Walking Through the Redesign of a Minibinder Against Riboflavin Kinase

The target is an archaeal riboflavin kinase, the enzyme that phosphorylates riboflavin to make FMN. The binder is a small helical protein of 74 residues.

Target sequence: MVGFPSIVQRGLLALSRVGGCQRSDCSSRCAYLSSIHDKSPAMSIPSGCSTCCFAPLQTVMSERLLGRSMRIHGIVSSGLGRAHIFMSQEHYQNQFKTIIGKGAWPGTLNIKVEGESLIQYKKLRVSAGLEEGEGSDIELHRVKGFDRDGVSFGGATAFLATIESKESIHDCAVLIPDLTRHEDVVEVIADVFLRESCSLVDGDMVSIVLE

Starting binder sequence: MTIEEAILEAIEKEPEFKEDYEEILKEHDKFDQEKVEKDTQKYIDHGFSKVSALQIWLAQNGVPLPNSFIVYFN

In silico complex, binder last:
Amino acid sequence: MVGFPSIVQRGLLALSRVGGCQRSDCSSRCAYLSSIHDKSPAMSIPSGCSTCCFAPLQTVMSERLLGRSMRIHGIVSSGLGRAHIFMSQEHYQNQFKTIIGKGAWPGTLNIKVEGESLIQYKKLRVSAGLEEGEGSDIELHRVKGFDRDGVSFGGATAFLATIESKESIHDCAVLIPDLTRHEDVVEVIADVFLRESCSLVDGDMVSIVLE
Amino acid sequence: MTIEEAILEAIEKEPEFKEDYEEILKEHDKFDQEKVEKDTQKYIDHGFSKVSALQIWLAQNGVPLPNSFIVYFN
Repeated sequence: MVGFPSIVQRGLLALSRVGGCQRSDCSSRCAYLSSIHDKSPAMSIPSGCSTCCFAPLQTVMSERLLGRSMRIHGIVSSGLGRAHIFMSQEHYQNQFKTIIGKGAWPGTLNIKVEGESLIQYKKLRVSAGLEEGEGSDIELHRVKGFDRDGVSFGGATAFLATIESKESIHDCAVLIPDLTRHEDVVEVIADVFLRESCSLVDGDMVSIVLE
Repeated sequence: MTIEEAILEAIEKEPEFKEDYEEILKEHDKFDQEKVEKDTQKYIDHGFSKVSALQIWLAQNGVPLPNSFIVYFN
């Protein structure tokens, strides 16, 4: 997946200059990368720093080595909702293009989870703001809602993932809408119709891997 | 499918949105029916109902949909 080779952060100490860095070095505005934008919009690195220490000390590109992965197992199921009309809106599609690199198929794949997988999924729901409890370290991406005619339409939280079945593996995202009625159904979006691309029918087992 | 067929089916399934669908039906002559049929066929081929395929098409073509169509709750 080209968008991820590598995730954006690497370098252990050298990636952040809030510590270990001499503040009187080449210039005080030449700060560690950690002083890029911090955020849930991405924090940026000060662009004037070409040779100086850089502060944030997040590894620029390789947090996968830290054991942040999550694996959820479940069963393909059919939904009854109106997700396709939500998914097809240009407002949300433009954000999906940013988050997953491409527009999304205007539908979701529903995965029923239980047991340990439900416990893991609940951590994502906590990170999405839907429940209290222990959240997850998995990076989240917000999909903003909008207002129209005095009515607010909710956003969602997306987590990049891969879906694995017996015959295929495909990049995707877990999408948790702010107004979801689901508690034990994971909704998965991708740039293609996953049932066709992964040869899935109701009852099939799949795994969703988030890092 | 024709827009009229899809709307009539939608009214039967969801009578509470009848007036919303009837407003769309009043405007259906403004849509290029050949384009609608062509653009929705891929959704029909992938298992969407006629109603769902029409709803997707309307959203993709900038038709102002009633707020009730946009509320996400599945």

The starting design lays three stretches against the target. In helix 3, Y43 rests on target residues W105 and P106, while H46 meets W105 and F193 and hydrogen-bonds to E196. In the loop that follows, F48 covers H84 and W105. Helix 4 runs past H84, I85 and S88, using S52, Q55, I56 and A59. Then L65, in the next loop, and N67, I70 and F73, in helix 5, reach I85, R148, F153 and R82.

Both the structures and the verdicts below come from a computer model that predicts each interface and scores it; nothing here is measured. Each candidate is compared with the reference, the best design so far, and replaces it only if it is predicted to be better.

1. The first candidate carries two replacements, A59->L in helix 4 and I70->L in helix 5. In the starting design, A59 touches target S88 and I70 touches F153. The candidate is far superior by the score and becomes the reference. L59 now reaches I85 as well as S88, and L70 adds Q89 to F153. Elsewhere, binder E14 forms a salt bridge with R82 and N74 hydrogen-bonds to E187, though F73 loses R82. The extra nonpolar contact probably helps, but the two replacements cannot be separated.

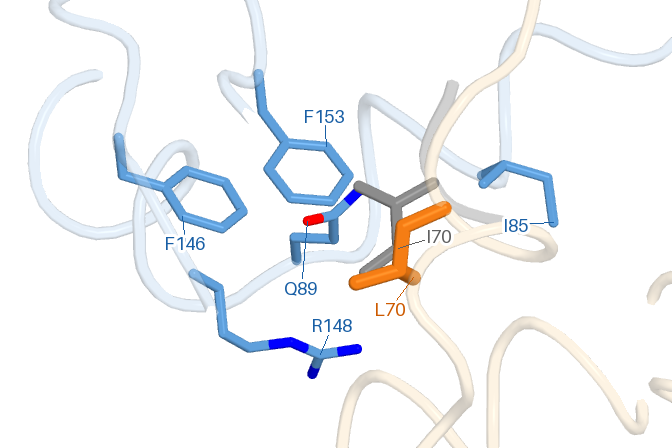
I70->L, with the old side chain in gray, the new one in orange and target residues I85, Q89, F146, R148 and F153 in blue. Each close-up shows one of several predicted models, with close polar atoms joined by dashes; the discussion ignores those that don't recur across predictions.

2. Next comes a single replacement at the start of helix 5, N67->G. N67 hydrogen-bonds to R148, including its backbone, and lies against V151 and F153. Predicted binding is far weaker, so the reference stays. The model finds no dependable placement for this variant, so its new contacts cannot be read. A likely reason is that glycine has no side chain with which to fill N67's place.

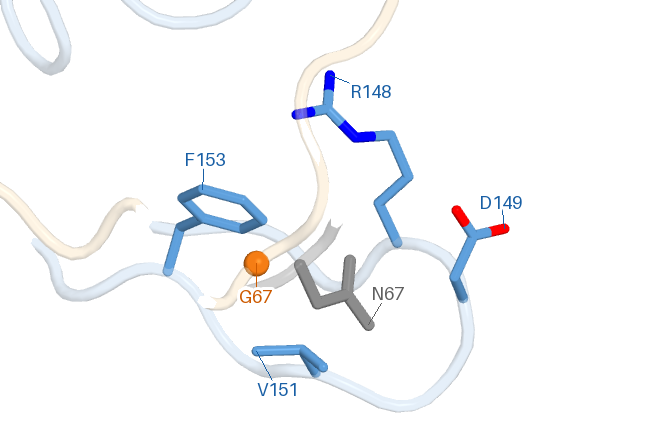
N67->G, with target residues R148, D149, V151 and F153.

3. Four replacements arrive together: L59->A and Q60->F in helix 4, F69->I in helix 5, and N74->Q at the C-terminal end. In the reference, L59 covers I85 and S88, Q60 only grazes S88 and P106, F69 rests on I85, and N74 hydrogen-bonds to E187. The set is predicted to stabilize the complex, a plain gain, and it becomes the reference. A59 keeps S88, F60 covers S88, Q93 and P106, and I69 makes only slight contact with I85. Q74 lies against F86, F153 and L179, and its side chain hydrogen-bonds to the backbone of G154. L65 gains contacts with I85 and Q89, while Q55 loses I85. The larger surfaces of F60 and Q74 may outweigh what is lost, but no single replacement can take the credit.

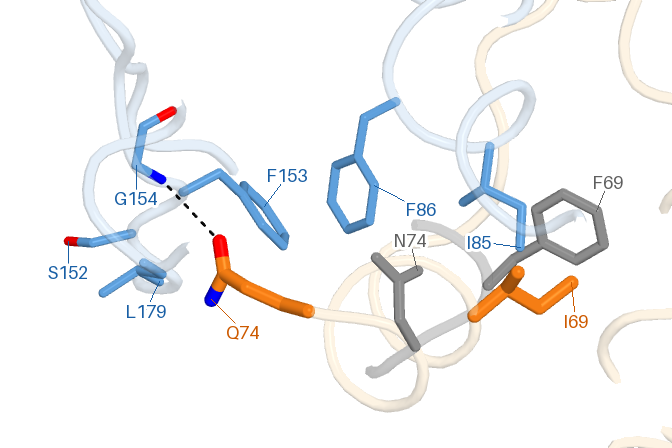
N74->Q and F69->I, with the old binder laid onto the new pose and target residues I85, F86, S152, F153, G154 and L179.

4. This candidate pairs N67->L with Q74->N. N67 holds R148 by hydrogen bonds and touches V151 and F153; Q74 has the contacts just described. By the score the candidate is level with the reference, which is kept. L67 lies against R148, D149, V151 and F153, whereas N74 keeps only F153. L65 loses its contacts with I85 and Q89. Leucine's nonpolar contact may make up for the lost hydrogen bonds, though the change at 74 blurs that reading.

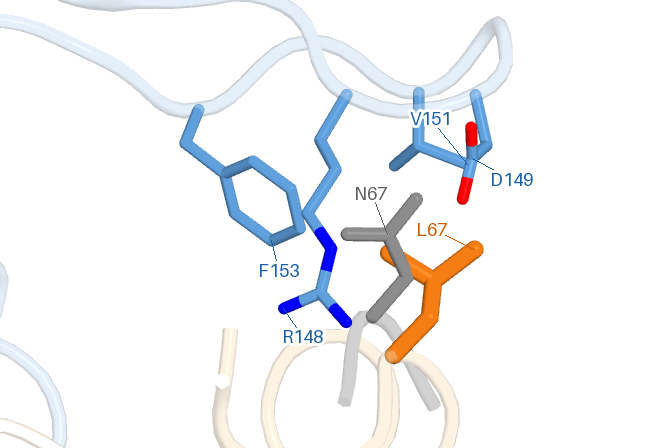
N67->L, with target residues R148, D149, V151 and F153.

5. One replacement, F17->L, falls in a loop near the N-terminus, where F17 has no steady contact with the target. The candidate is superior by the score, a plain improvement, and is carried forward as the reference. L17 makes no steady contact with the target either, so the contacts do not explain the gain.

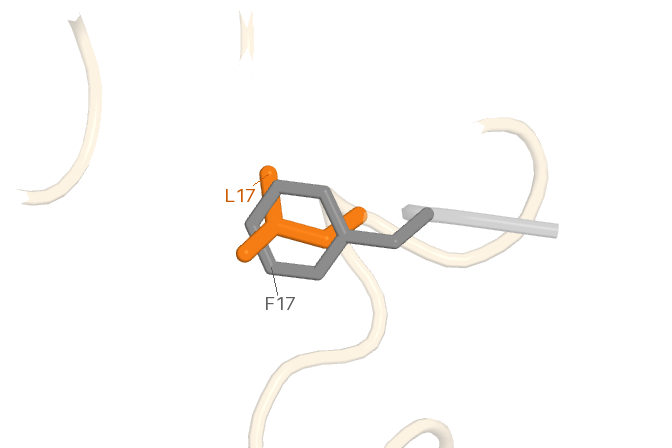
F17->L, with no target residue close enough to be drawn.

6. Here L65->V, in the loop before helix 5, is joined by N67->G. L65 covers I85 and Q89, and its backbone hydrogen-bonds to Q89 and R148; N67 again grips R148 and touches V151 and F153. The pair is predicted to destabilize the complex severely, and the reference stands. V65 keeps the backbone hydrogen bonds and Q89 but loses I85. G67 is left with one backbone hydrogen bond, to D149. The missing asparagine side chain is a likely contributor, since N67->G also fares badly alone.

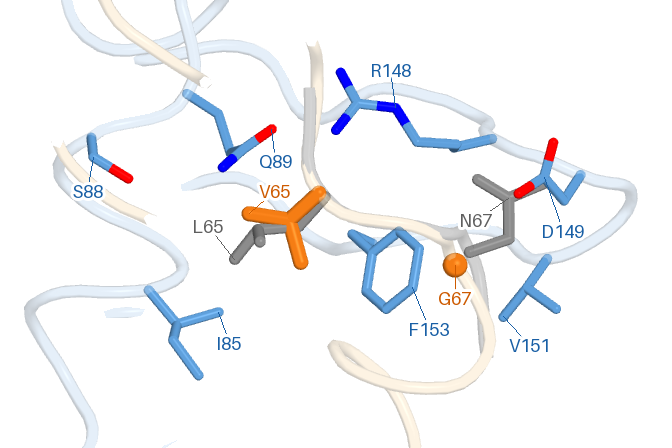
L65->V and N67->G, with target residues I85, S88, Q89, R148, D149, V151 and F153.

7. F48->E changes the loop between helices 3 and 4, where F48 covers H84 and W105. Predicted binding is far weaker, and the reference is unchanged. No trustworthy pose emerges, so E48's contacts are unknown. The probable problem is a charged side chain replacing an aromatic one beside W105.

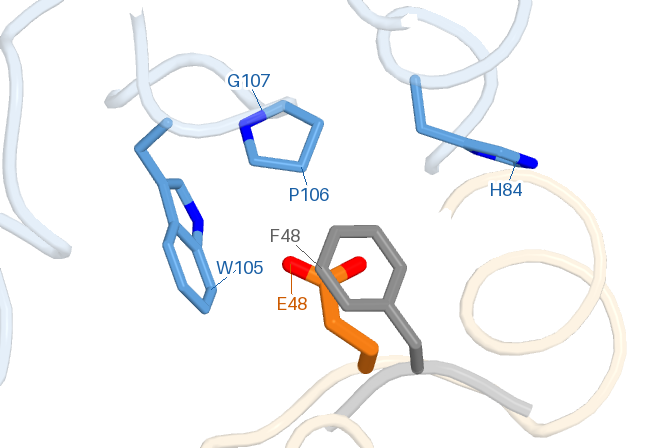
F48->E, laid onto the earlier design's pose, with target residues H84, W105, P106 and G107.

8. Near the end of helix 5, F73->K replaces a phenylalanine that lies against R82 and I85. The candidate is inferior by the score, plainly though not drastically, and is set aside. K73 makes no steady contact with the target. Q55 also loses its hydrogen bond to H84, and Q74 loses L179. Lysine's positive charge is probably unwelcome near R82.

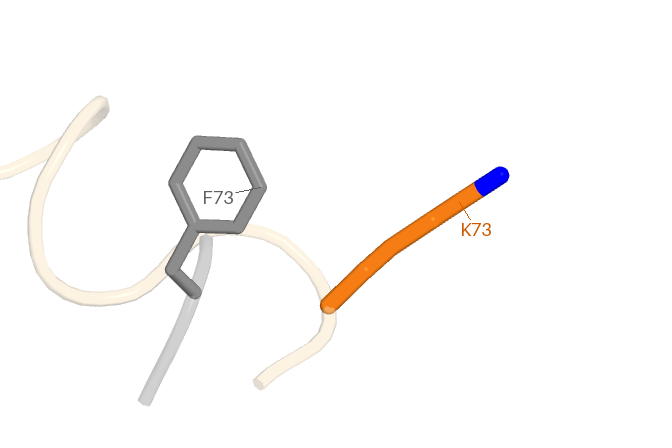
F73->K, with the old binder laid onto the new pose and no target residue close enough to be drawn.

9. L65->N and Q74->S are tried together. L65 covers I85 and Q89 and makes backbone hydrogen bonds to Q89 and R148; Q74 lies against F86, F153 and L179. This candidate is far inferior by the score, so the reference remains. The model cannot settle on a pose, and the new contacts stay unknown. Serine is probably too short to cover what glutamine covers, but the share of each replacement is unresolved.

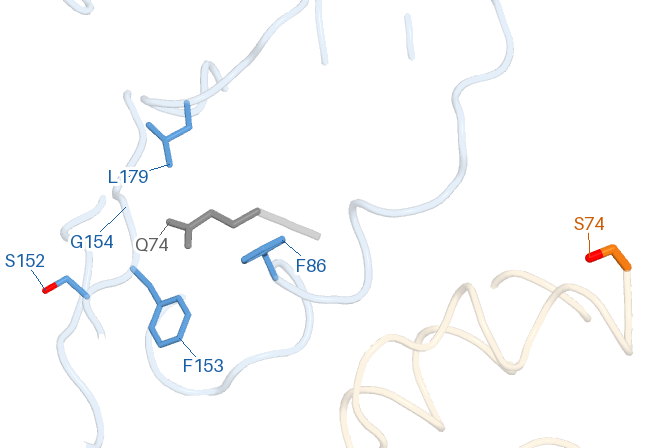
Q74->S, laid onto the earlier design's pose, with target residues F86, S152, F153, G154 and L179.

10. Four replacements are combined: F48->M, I56->H, P66->E and N67->D. F48 covers H84 and W105, I56 in helix 4 touches H84 and P106, P66 makes slight contact with R148, and N67 hydrogen-bonds to R148 and touches V151 and F153. Predicted binding drops sharply, and the reference holds. Without a reliable pose, the new contacts cannot be described. Exchanging nonpolar I56 for polar histidine may hurt, but any of the four could be responsible.

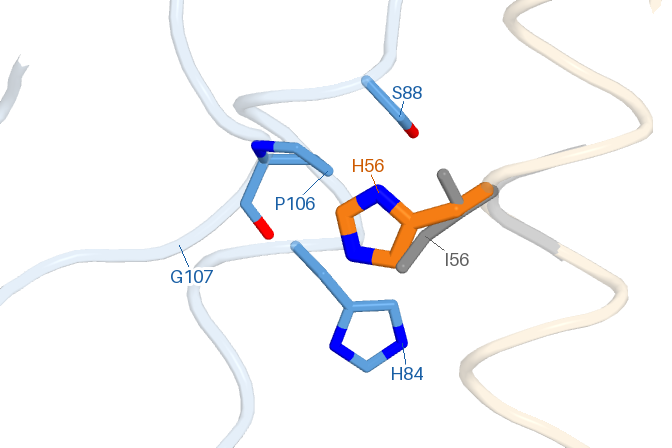
I56->H, laid onto the earlier design's pose, with target residues H84, S88, P106 and G107.

11. F48->V comes with P66->A. F48 spans H84 and W105, while P66 has only its slight contact with R148. The pair is predicted to destabilize the complex strongly, leaving the reference in place. Again the predicted placement is too uncertain to read. Valine is nonpolar but smaller than phenylalanine and not aromatic, which probably leaves W105 poorly covered.

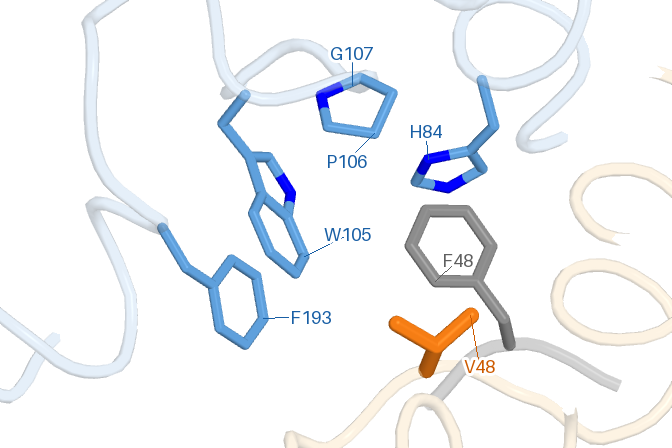
F48->V, with target residues H84, W105, P106, G107 and F193.

12. F60->K in helix 4 accompanies N67->P in helix 5. F60 covers S88, Q93 and P106; N67 bonds to R148 and rests on V151 and F153. The candidate is far inferior by the score and is not adopted. Its interface is not predicted with confidence, so what K60 and P67 touch is unknown. Proline lacks the side-chain amide that lets asparagine hydrogen-bond, a plausible part of the loss.

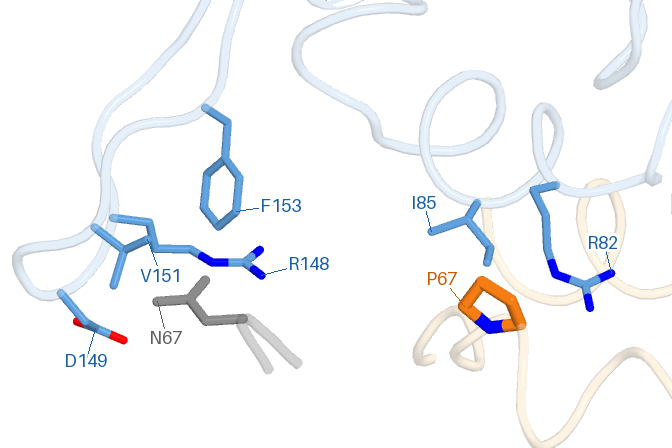
N67->P, laid onto the earlier design's pose, with target residues R82, I85, R148, D149, V151 and F153.

13. Another set of four contains Q55->E, P66->D, N67->Y and V71->F. Q55 hydrogen-bonds to H84, P66 grazes R148, N67 holds R148 and touches V151 and F153, and V71 in helix 5 touches F153. Predicted binding is much weaker, and the reference survives. The binder shifts on the target. E55 keeps H84 and adds I85, and D66 forms a salt bridge with R148 but sits near the like charge of D149. Y67 now touches only I85, and F71 moves to R82 and I85. The bulk of tyrosine and phenylalanine may force the shift.

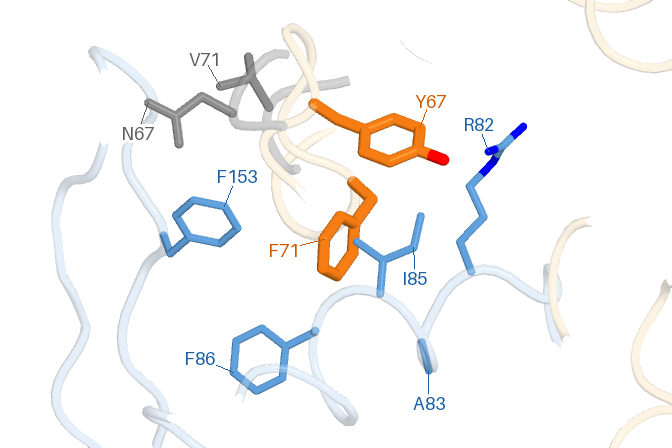
N67->Y and V71->F, with the old binder laid onto the new pose and target residues R82, A83, I85, F86 and F153.

14. H46->L stands alone in helix 3. H46 lies against W105, F193 and E196 and hydrogen-bonds to E196. The candidate is predicted to destabilize the complex by a wide margin, so the reference stays. L46 still touches W105 and F193 but loses E196. Y43 also gives up P106, and L65 loses I85. Leucine cannot hydrogen-bond through its side chain, which probably matters here.

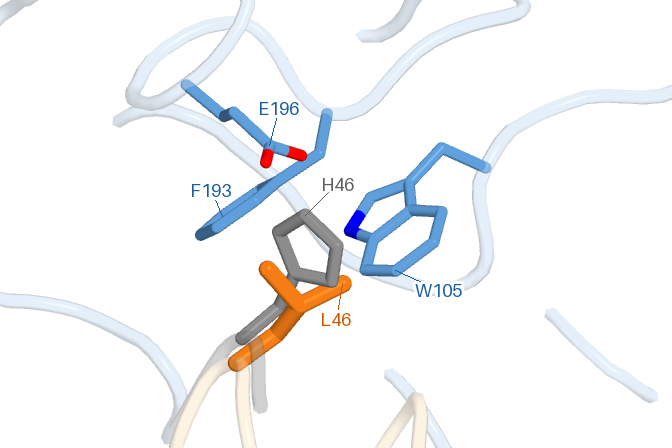
H46->L, with target residues W105, F193 and E196.

15. The last candidate combines E14->I, Q55->L, F73->L and Q74->R. E14, in a loop, forms a salt bridge with R82; Q55 hydrogen-bonds to H84; F73 covers R82 and I85; and Q74 touches F86, F153 and L179. By the score it is far inferior, and the reference is kept. I14 has no steady contact, while L55 and L73 both touch I85. R74 keeps F86 and F153, and its side chain hydrogen-bonds to the backbone of S152. Losing E14's negative charge opposite R82 may cost more than these contacts return, though the four effects cannot be separated.

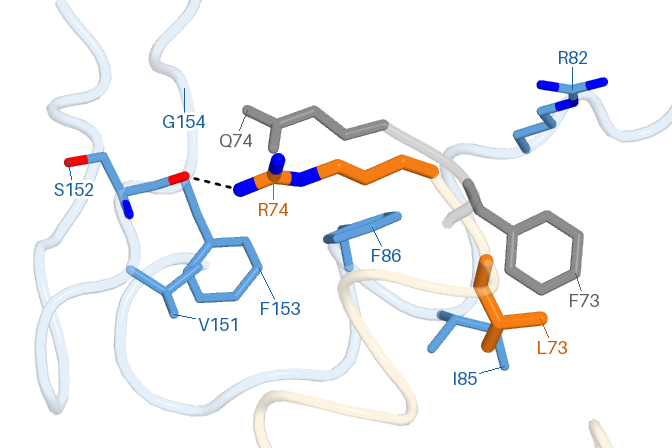
Q74->R and F73->L, with target residues R82, I85, F86, V151, S152, F153 and G154.

The overall best is therefore the candidate from paragraph 5, predicted to be far better than the start. It differs by F17->L, Q60->F, F69->I, I70->L and N74->Q; position 59 is alanine again.

Final binder sequence: MTIEEAILEAIEKEPELKEDYEEILKEHDKFDQEKVEKDTQKYIDHGFSKVSALQIWLAFNGVPLPNSILVYFQ

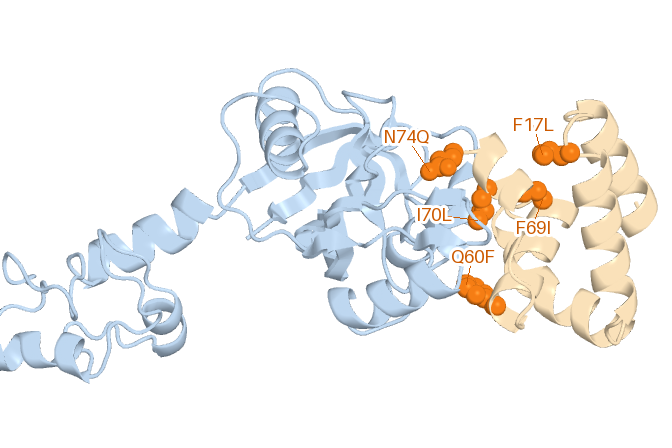
The whole final complex, with the target in pale blue, the binder in pale orange and the side chains that differ from the start as orange spheres.

What this target wants from a binder, as far as the predictions go, starts with an aromatic at 48 against H84 and W105. Glutamate alone fails there, and methionine and valine fail in combinations. At 46, the predictions favor histidine, which can both touch W105 and F193 and hydrogen-bond to E196.

Position 67 needs a side chain that suits R148, V151 and F153. Asparagine serves well and leucine seems tolerable, while glycine is strongly disfavored. Aspartate, proline and tyrosine appear only in losing combinations. At 73, phenylalanine against R82 and I85 is favored over lysine; leucine remains unresolved.

Other lessons are looser. Leucine at 65 and 70, phenylalanine at 60 and glutamine at 74 belong to the best design, but their separate worth is untested. Glutamate at 14 offers R82 a fitting opposite charge. Position 59 accepts alanine or leucine within improving sets. The predictions advise against putting charge in place of the aromatics at 48 and 73, or stripping away the side chain at 67. The gain at 17 is a reminder that a replacement can matter in the model without touching the target.